# Tuning a minibinder against a winged helix-turn-helix regulator

The target is a winged helix-turn-helix transcriptional regulator from the Terrabacteria group of bacteria.

Target sequence, possibly one domain of the full protein: MVTTGDVRFGFQSPGDSPGFLLLQITQLWQRRQRAALEPLNLTHGQFVLLAGIGWLAKMGEPISQVQLAQHVEADVMMTSEVLRSLERKGLVERTPHPHDSRAKALRLTPAAGPLVNQAVEIVEQVDREFFAVLGDNLPHMLDLMQRLLDQDE

The binding site spans several helices, their connecting loops and a pair of strands. Facing it is a helical minibinder of 93 residues.

Starting binder sequence: STEAEKEQRLYELFVRLTELLEDPNASYDEIDEVEYQIGEMFREMFGFSDDDAVNYNNKGLFDFLRERLEDNEEIREVLDKLEERLREYAERN

The site has a hydrophobic patch, made of target Val76, Met77 and Met78, amid charged residues such as Arg34, Asp75, Glu81 and Arg84. The binder meets it mainly with helices 2 and 3.

Each step makes one or more swaps in the incumbent, the best design so far. All structures and binding effects here are computed predictions, and none is an experimental result.

## Step 1: Y56K

Y56K, in the loop after binder helix 3, brings a predicted loss. Both residues form a backbone hydrogen bond with target Asp75, but only tyrosine rests against target Met78. Losing that ring's cover over a hydrophobic side chain is the likely cost, and the starting design stays.

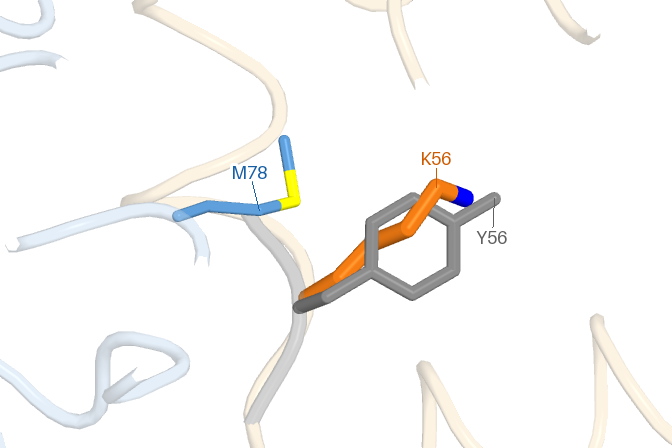
Y56K beside target Met78, with the old side chain in gray, the new one in orange and the target in blue. Here and below, any dashes link polar atoms that lie close in one sampled model; the text goes by what most predictions agree on, which may be fewer bonds.

## Step 2: E40K and A90I

With E40K in helix 2 and A90I in helix 5, the modelled interface improves. Alanine hardly reaches target Val66 and Gln70, whereas isoleucine settles against both and against target Val76. Position 40 only grazes target Glu81 either way, though a positive charge should suit that neighbor better.

Elsewhere, binder Asn58 gains a hydrogen bond to the target Val76 backbone, and binder Asp50 no longer sits close to the like charge of target Glu81. Either swap could be responsible, and both are carried forward.

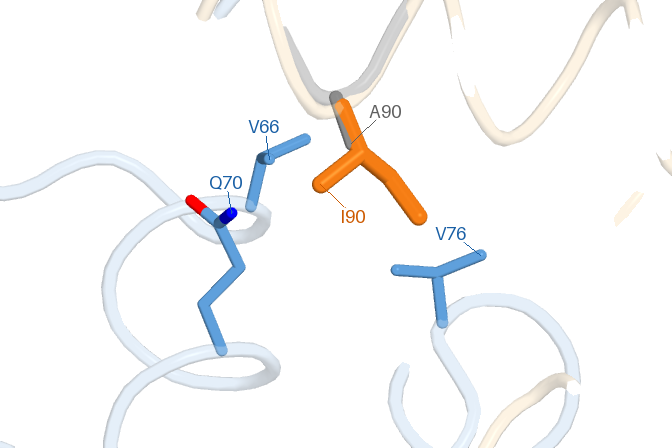
A90I with target Val66, Gln70 and Val76.

## Step 3: F48M and R92Q

Pairing F48M, in the loop after helix 2, with R92Q in helix 5 leaves predicted binding about the same. Methionine lies against target Met78 as phenylalanine does. Glutamine removes a positive charge near target Arg102 but finds no lasting partner. Neither swap is kept.

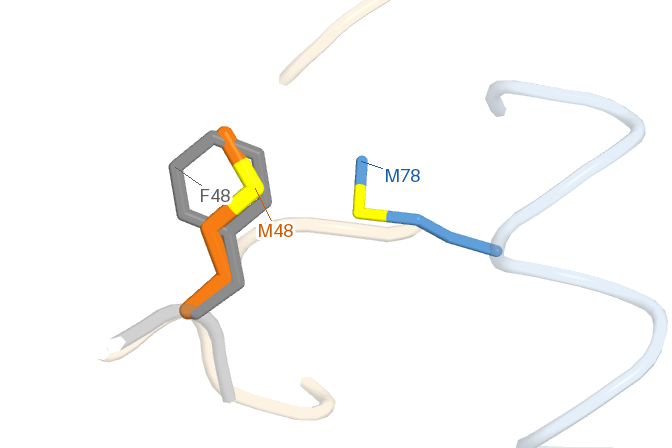
F48M next to target Met78.

## Step 4: D51I

The D51I variant, altered in helix 3, is expected to be a much weaker binder. Binder Asp51 forms a salt bridge with target Arg34 and a hydrogen bond to the backbone of target Gly45. Isoleucine can do neither and simply leans on target His44, while binder Asn58 also loses its bond to target Val76. This spot appears to favor a carboxylate, and aspartate stays.

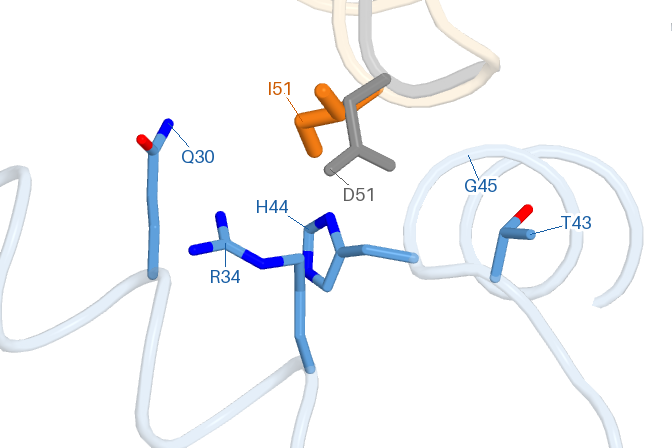
D51I among target Gln30, Arg34, Thr43, His44 and Gly45.

## Step 5: Y36Q

The modelled interface deteriorates with Y36Q in helix 2. Glutamine still lies along target Glu81 and Arg84, but binder Asp50 ends up near the negative Glu81 again. That repulsion, or the loss of a broad aromatic face, may explain the result. The incumbent keeps tyrosine.

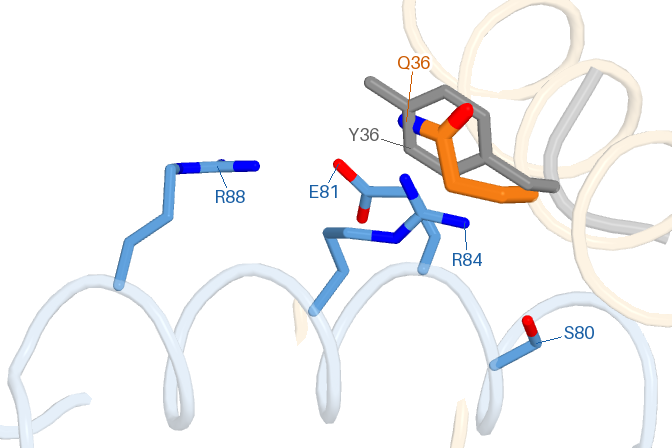
Y36Q with target Ser80, Glu81, Arg84 and Arg88.

## Step 6: N57Q

N57Q, in the loop before helix 4, is predicted to be neutral. The longer amide turns a glancing contact with target Glu73 into a hydrogen bond. However, binder Tyr56 and Asn58 lose their bonds to the backbone of target Asp75 and Val76. The effects plausibly cancel, and the swap is dropped.

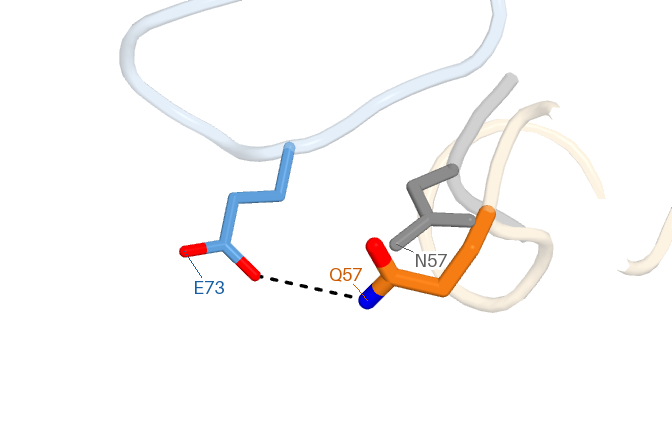
N57Q beside target Glu73.

## Step 7: L61V

L61V in helix 4 gives a predicted gain. Leucine touches target Asp75 and Met78, while the smaller valine keeps only Asp75, and binder Lys40 now rests on target Glu81. The binder may seat a little differently, but the contacts offer no clear explanation. Val61 joins the incumbent.

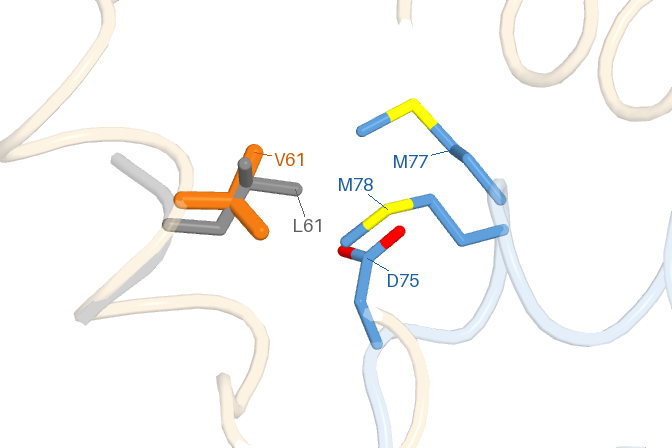
L61V with target Asp75, Met77 and Met78.

## Step 8: Y36K and D51Y

Combining Y36K in helix 2 with D51Y in helix 3 produces a large predicted loss. The binder can no longer be placed reliably, so its new contacts are unknown. It gives up both the ring beside target Glu81 and Arg84 and the carboxylate that engages target Arg34, His44 and Gly45. The blame cannot be divided, and both swaps are discarded.

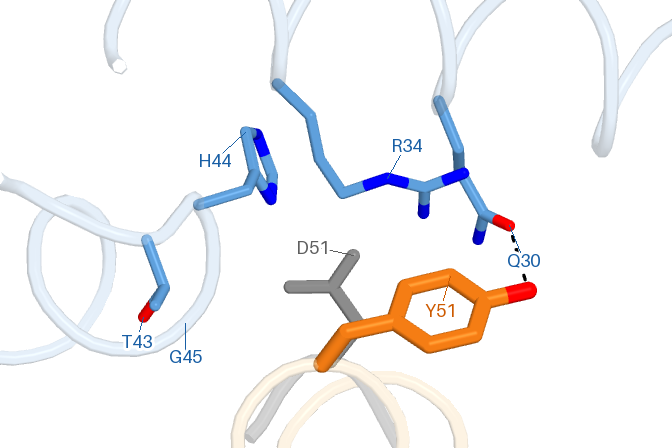
D51Y with target Gln30, Arg34, Thr43, His44 and Gly45.

## Step 9: E35Q

Predicted binding holds steady with E35Q in helix 2. Glutamate and glutamine are similar in shape and both lie against target Met77, which suggests that the charge matters little here. The incumbent is unchanged.

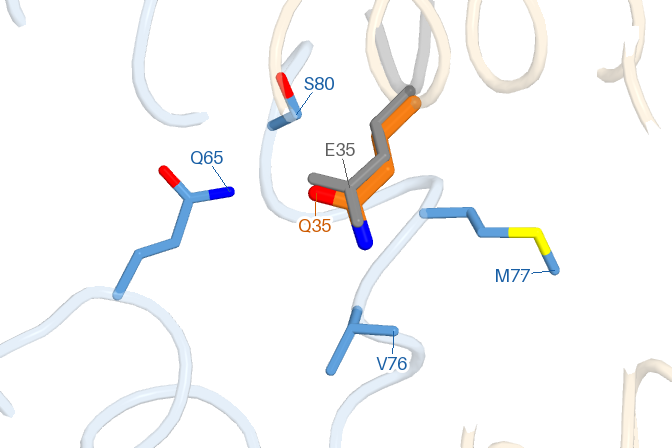
E35Q near target Gln65, Val76, Met77 and Ser80.

## Step 10: E35M and F42Y

With E35M and F42Y, both in helix 2, the design is expected to be a stronger binder. Binder Met35 reaches target Val76 as well as Met77, a natural match for a flexible nonpolar chain. Binder Tyr42 keeps phenylalanine's contacts with target Met77 and Met78.

Binder Asn58 and Leu86 also close around target Val76, and binder Asp32 gains a hydrogen bond to target Gln65. In exchange, binder Val54, Tyr56 and Phe62 lose touch with target Ala74, Met78 and Met77, respectively. Better burial of Val76 is a plausible cause, though neither swap is tested alone. Both enter the incumbent.

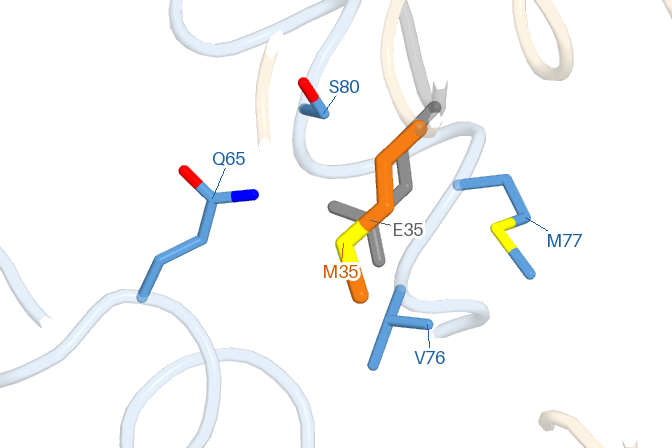
E35M near target Gln65, Val76, Met77 and Ser80.

## Step 11: D51S and L86R

The modelled interface deteriorates sharply under D51S in helix 3 and L86R in helix 5. Serine holds on to the backbone of target Gly45 but loses His44 and the Arg34 salt bridge. Arginine trades a nonpolar contact with target Val76 for a salt bridge to target Asp75. Binder Asp32 and Tyr36 also let go of target Gln65 and Ser80, respectively. The new ion pair apparently cannot cover these losses, so neither swap survives.

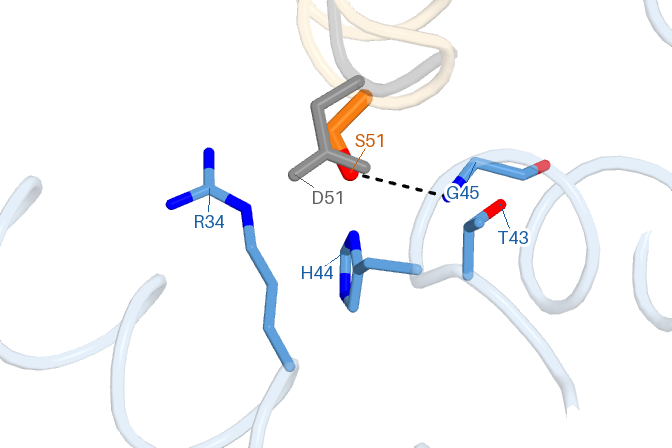
D51S with target Arg34, Thr43, His44 and Gly45.

## Step 12: M35L and D51I

M35L in helix 2 plus D51I in helix 3 amounts to a predicted loss. Leucine keeps target Met77 but misses Val76. Isoleucine sits against target His44 and Gly45 without aspartate's hydrogen bonds or salt bridge, and nearby binder Val54 shifts from target Gly45 and Leu49 to Val72. Step 4 makes D51I the likelier culprit, though M35L may contribute. The incumbent stands.

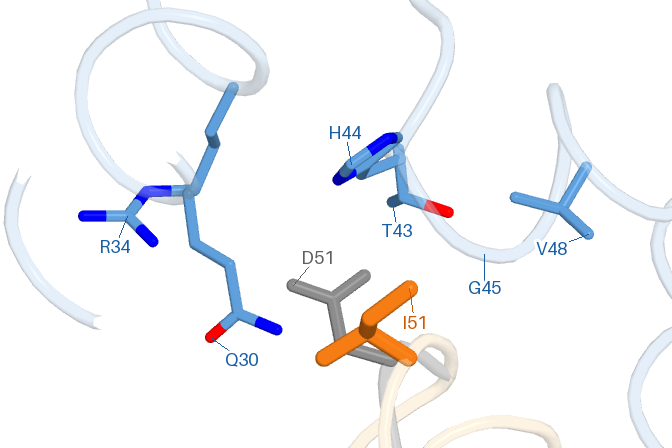
D51I among target Gln30, Arg34, Thr43, His44, Gly45 and Val48.

## Step 13: I38W

A large predicted loss follows I38W in helix 2. Tryptophan still contacts target Met77, and binder Leu86 now does too, but binder Tyr42 loses that contact. Binder Asn93 also loses a backbone hydrogen bond to target Gln67. The bulky ring probably crowds an already filled space, and isoleucine is retained.

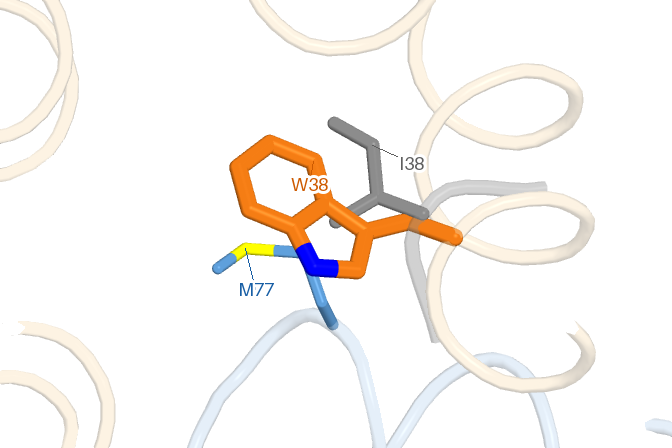
I38W beside target Met77.

## Step 14: D32Q

D32Q in helix 2 makes little difference to predicted binding. Aspartate forms salt bridges with target Arg84 and Arg94 and hydrogen bonds with target Gln65 and Ser80. Glutamine keeps only the backbone bond to Ser80. Meanwhile, binder Asn55 gains a bond to target Gln30 and binder Tyr28 loses one to target Gln65. The contacts do not explain why so much can go at so little cost. The incumbent keeps Asp32.

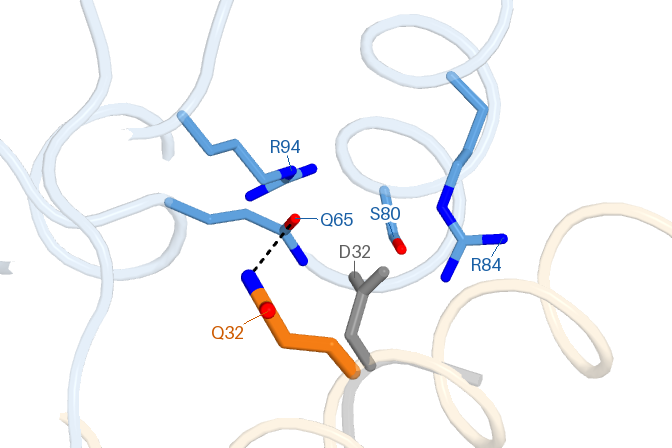
D32Q with target Gln65, Ser80, Arg84 and Arg94.

## Step 15: N55Q

The modelled interface is no better or worse with N55Q in helix 3. Asparagine only brushes target Gln30, and glutamine brushes both Gln30 and Arg34 without a firm interaction. The swap is set aside.

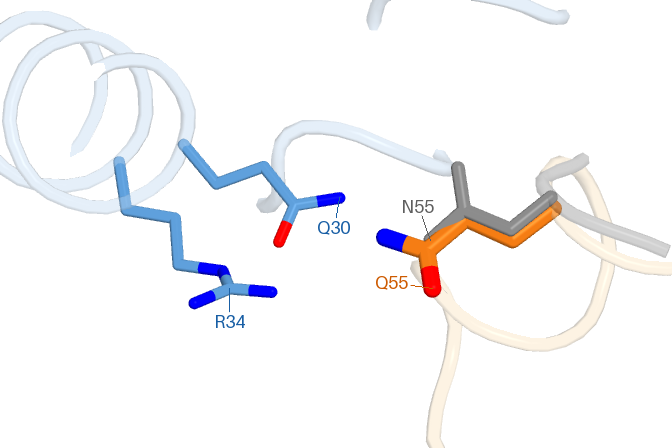
N55Q near target Gln30 and Arg34.

## Step 16: A26K and D51Y

A26K, in the loop before helix 2, together with D51Y in helix 3 is expected to give a weaker binder. Position 26 hardly meets target Arg102 in either form. Tyrosine lies against target Gln30 and hydrogen bonds to it, but abandons target Arg34, His44 and Gly45. Binder Tyr28 also loses target Gln65 and Lys104, and binder Ala53 loses its backbone bond to target Asp75. The missing carboxylate again looks like the main cost, and neither swap is adopted.

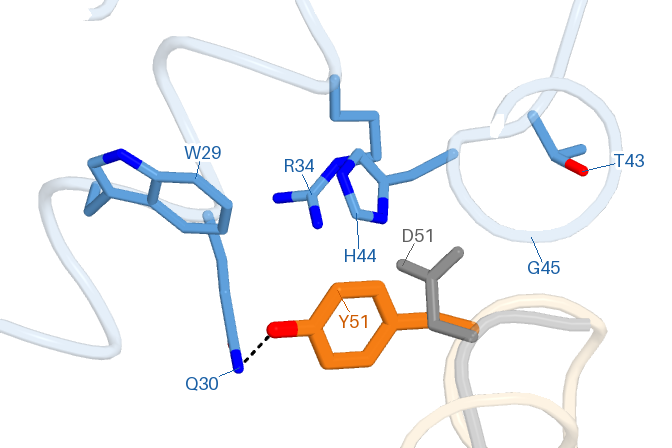
D51Y among target Trp29, Gln30, Arg34, Thr43, His44 and Gly45.

## Step 17: I31H and K40R

I31H and K40R, both in helix 2, leave the prediction level. Position 31 has no consistent target contact with either side chain. Arginine rests on target Glu81 as lysine does, with the same charge. The incumbent carries on without them.

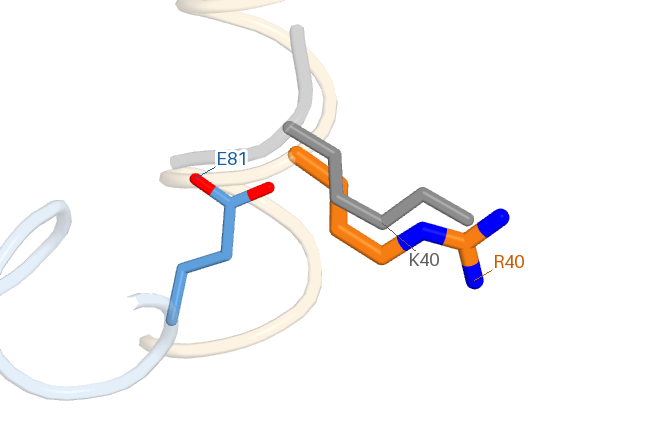
K40R beside target Glu81.

## Step 18: G39F

With G39F in helix 2, the modelled interface deteriorates markedly. Glycine just skims target Met77, Met78 and Glu81, while phenylalanine presses on the latter two. Binder Val54 and Tyr56 regain earlier contacts, but binder Tyr36 loses target Ser80, binder Asp32 loses target Gln65, and binder Asp50 again approaches the like charge of target Glu81. Glycine probably lets the helices sit close, whereas a ring acts as a wedge. The swap is rejected.

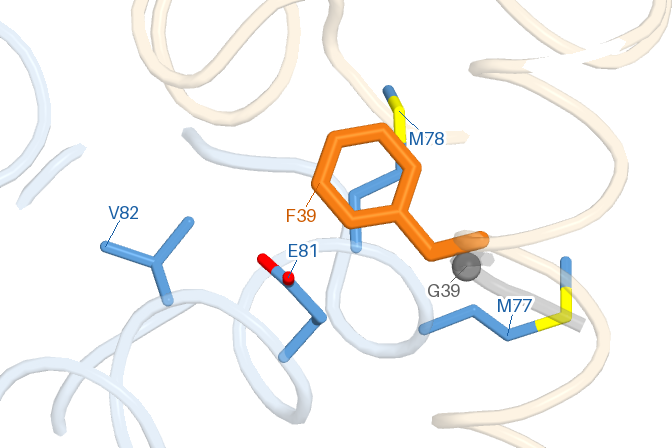
G39F with target Met77, Met78, Glu81 and Val82.

## The final design: E35M, E40K, F42Y, L61V and A90I

The best design is the incumbent from step 10, carrying E35M, E40K, F42Y, L61V and A90I. It is expected to be a much stronger binder than the starting design, and its interface is predicted with confidence.

Final binder sequence: STEAEKEQRLYELFVRLTELLEDPNASYDEIDEVMYQIGKMYREMFGFSDDDAVNYNNKGVFDFLRERLEDNEEIREVLDKLEERLREYIERN

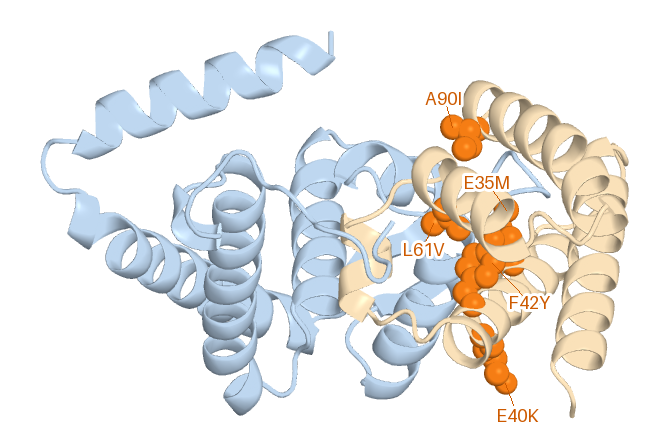
The whole final complex, with the target in pale blue, the binder in pale orange and side chains that differ from the start as orange spheres.

## What this target wants

The predictions most consistently favor aspartate at binder position 51, where a short acidic side chain can pair with target Arg34 and accept hydrogen bonds from the backbone of target His44 and Gly45. Every design with isoleucine, serine or tyrosine there shows a predicted loss, although only isoleucine is tested alone.

Around target Val76, Met77 and Met78, they favor well-fitted hydrophobic side chains, here binder Met35, Ile38, Tyr42, Phe48 and Leu86. Binder Ile90 extends the nonpolar contact to target Val66. Tyrosine is preferred to glutamine at binder position 36 and to lysine at 56, and valine to leucine at 61. Target Glu81 appears best served by positive neighbors, such as binder Lys40 and Arg43, with acidic groups kept at a distance.

Binder positions 31, 32, 48, 55, 57 and 92 tolerate the swaps tried without predicted benefit, so even a well-connected residue like Asp32 need not be essential. What the predictions most strongly discourage is removing the binder's carboxylate at 51 or forcing large rings into positions 38 and 39, where helix 2 lies close to the target.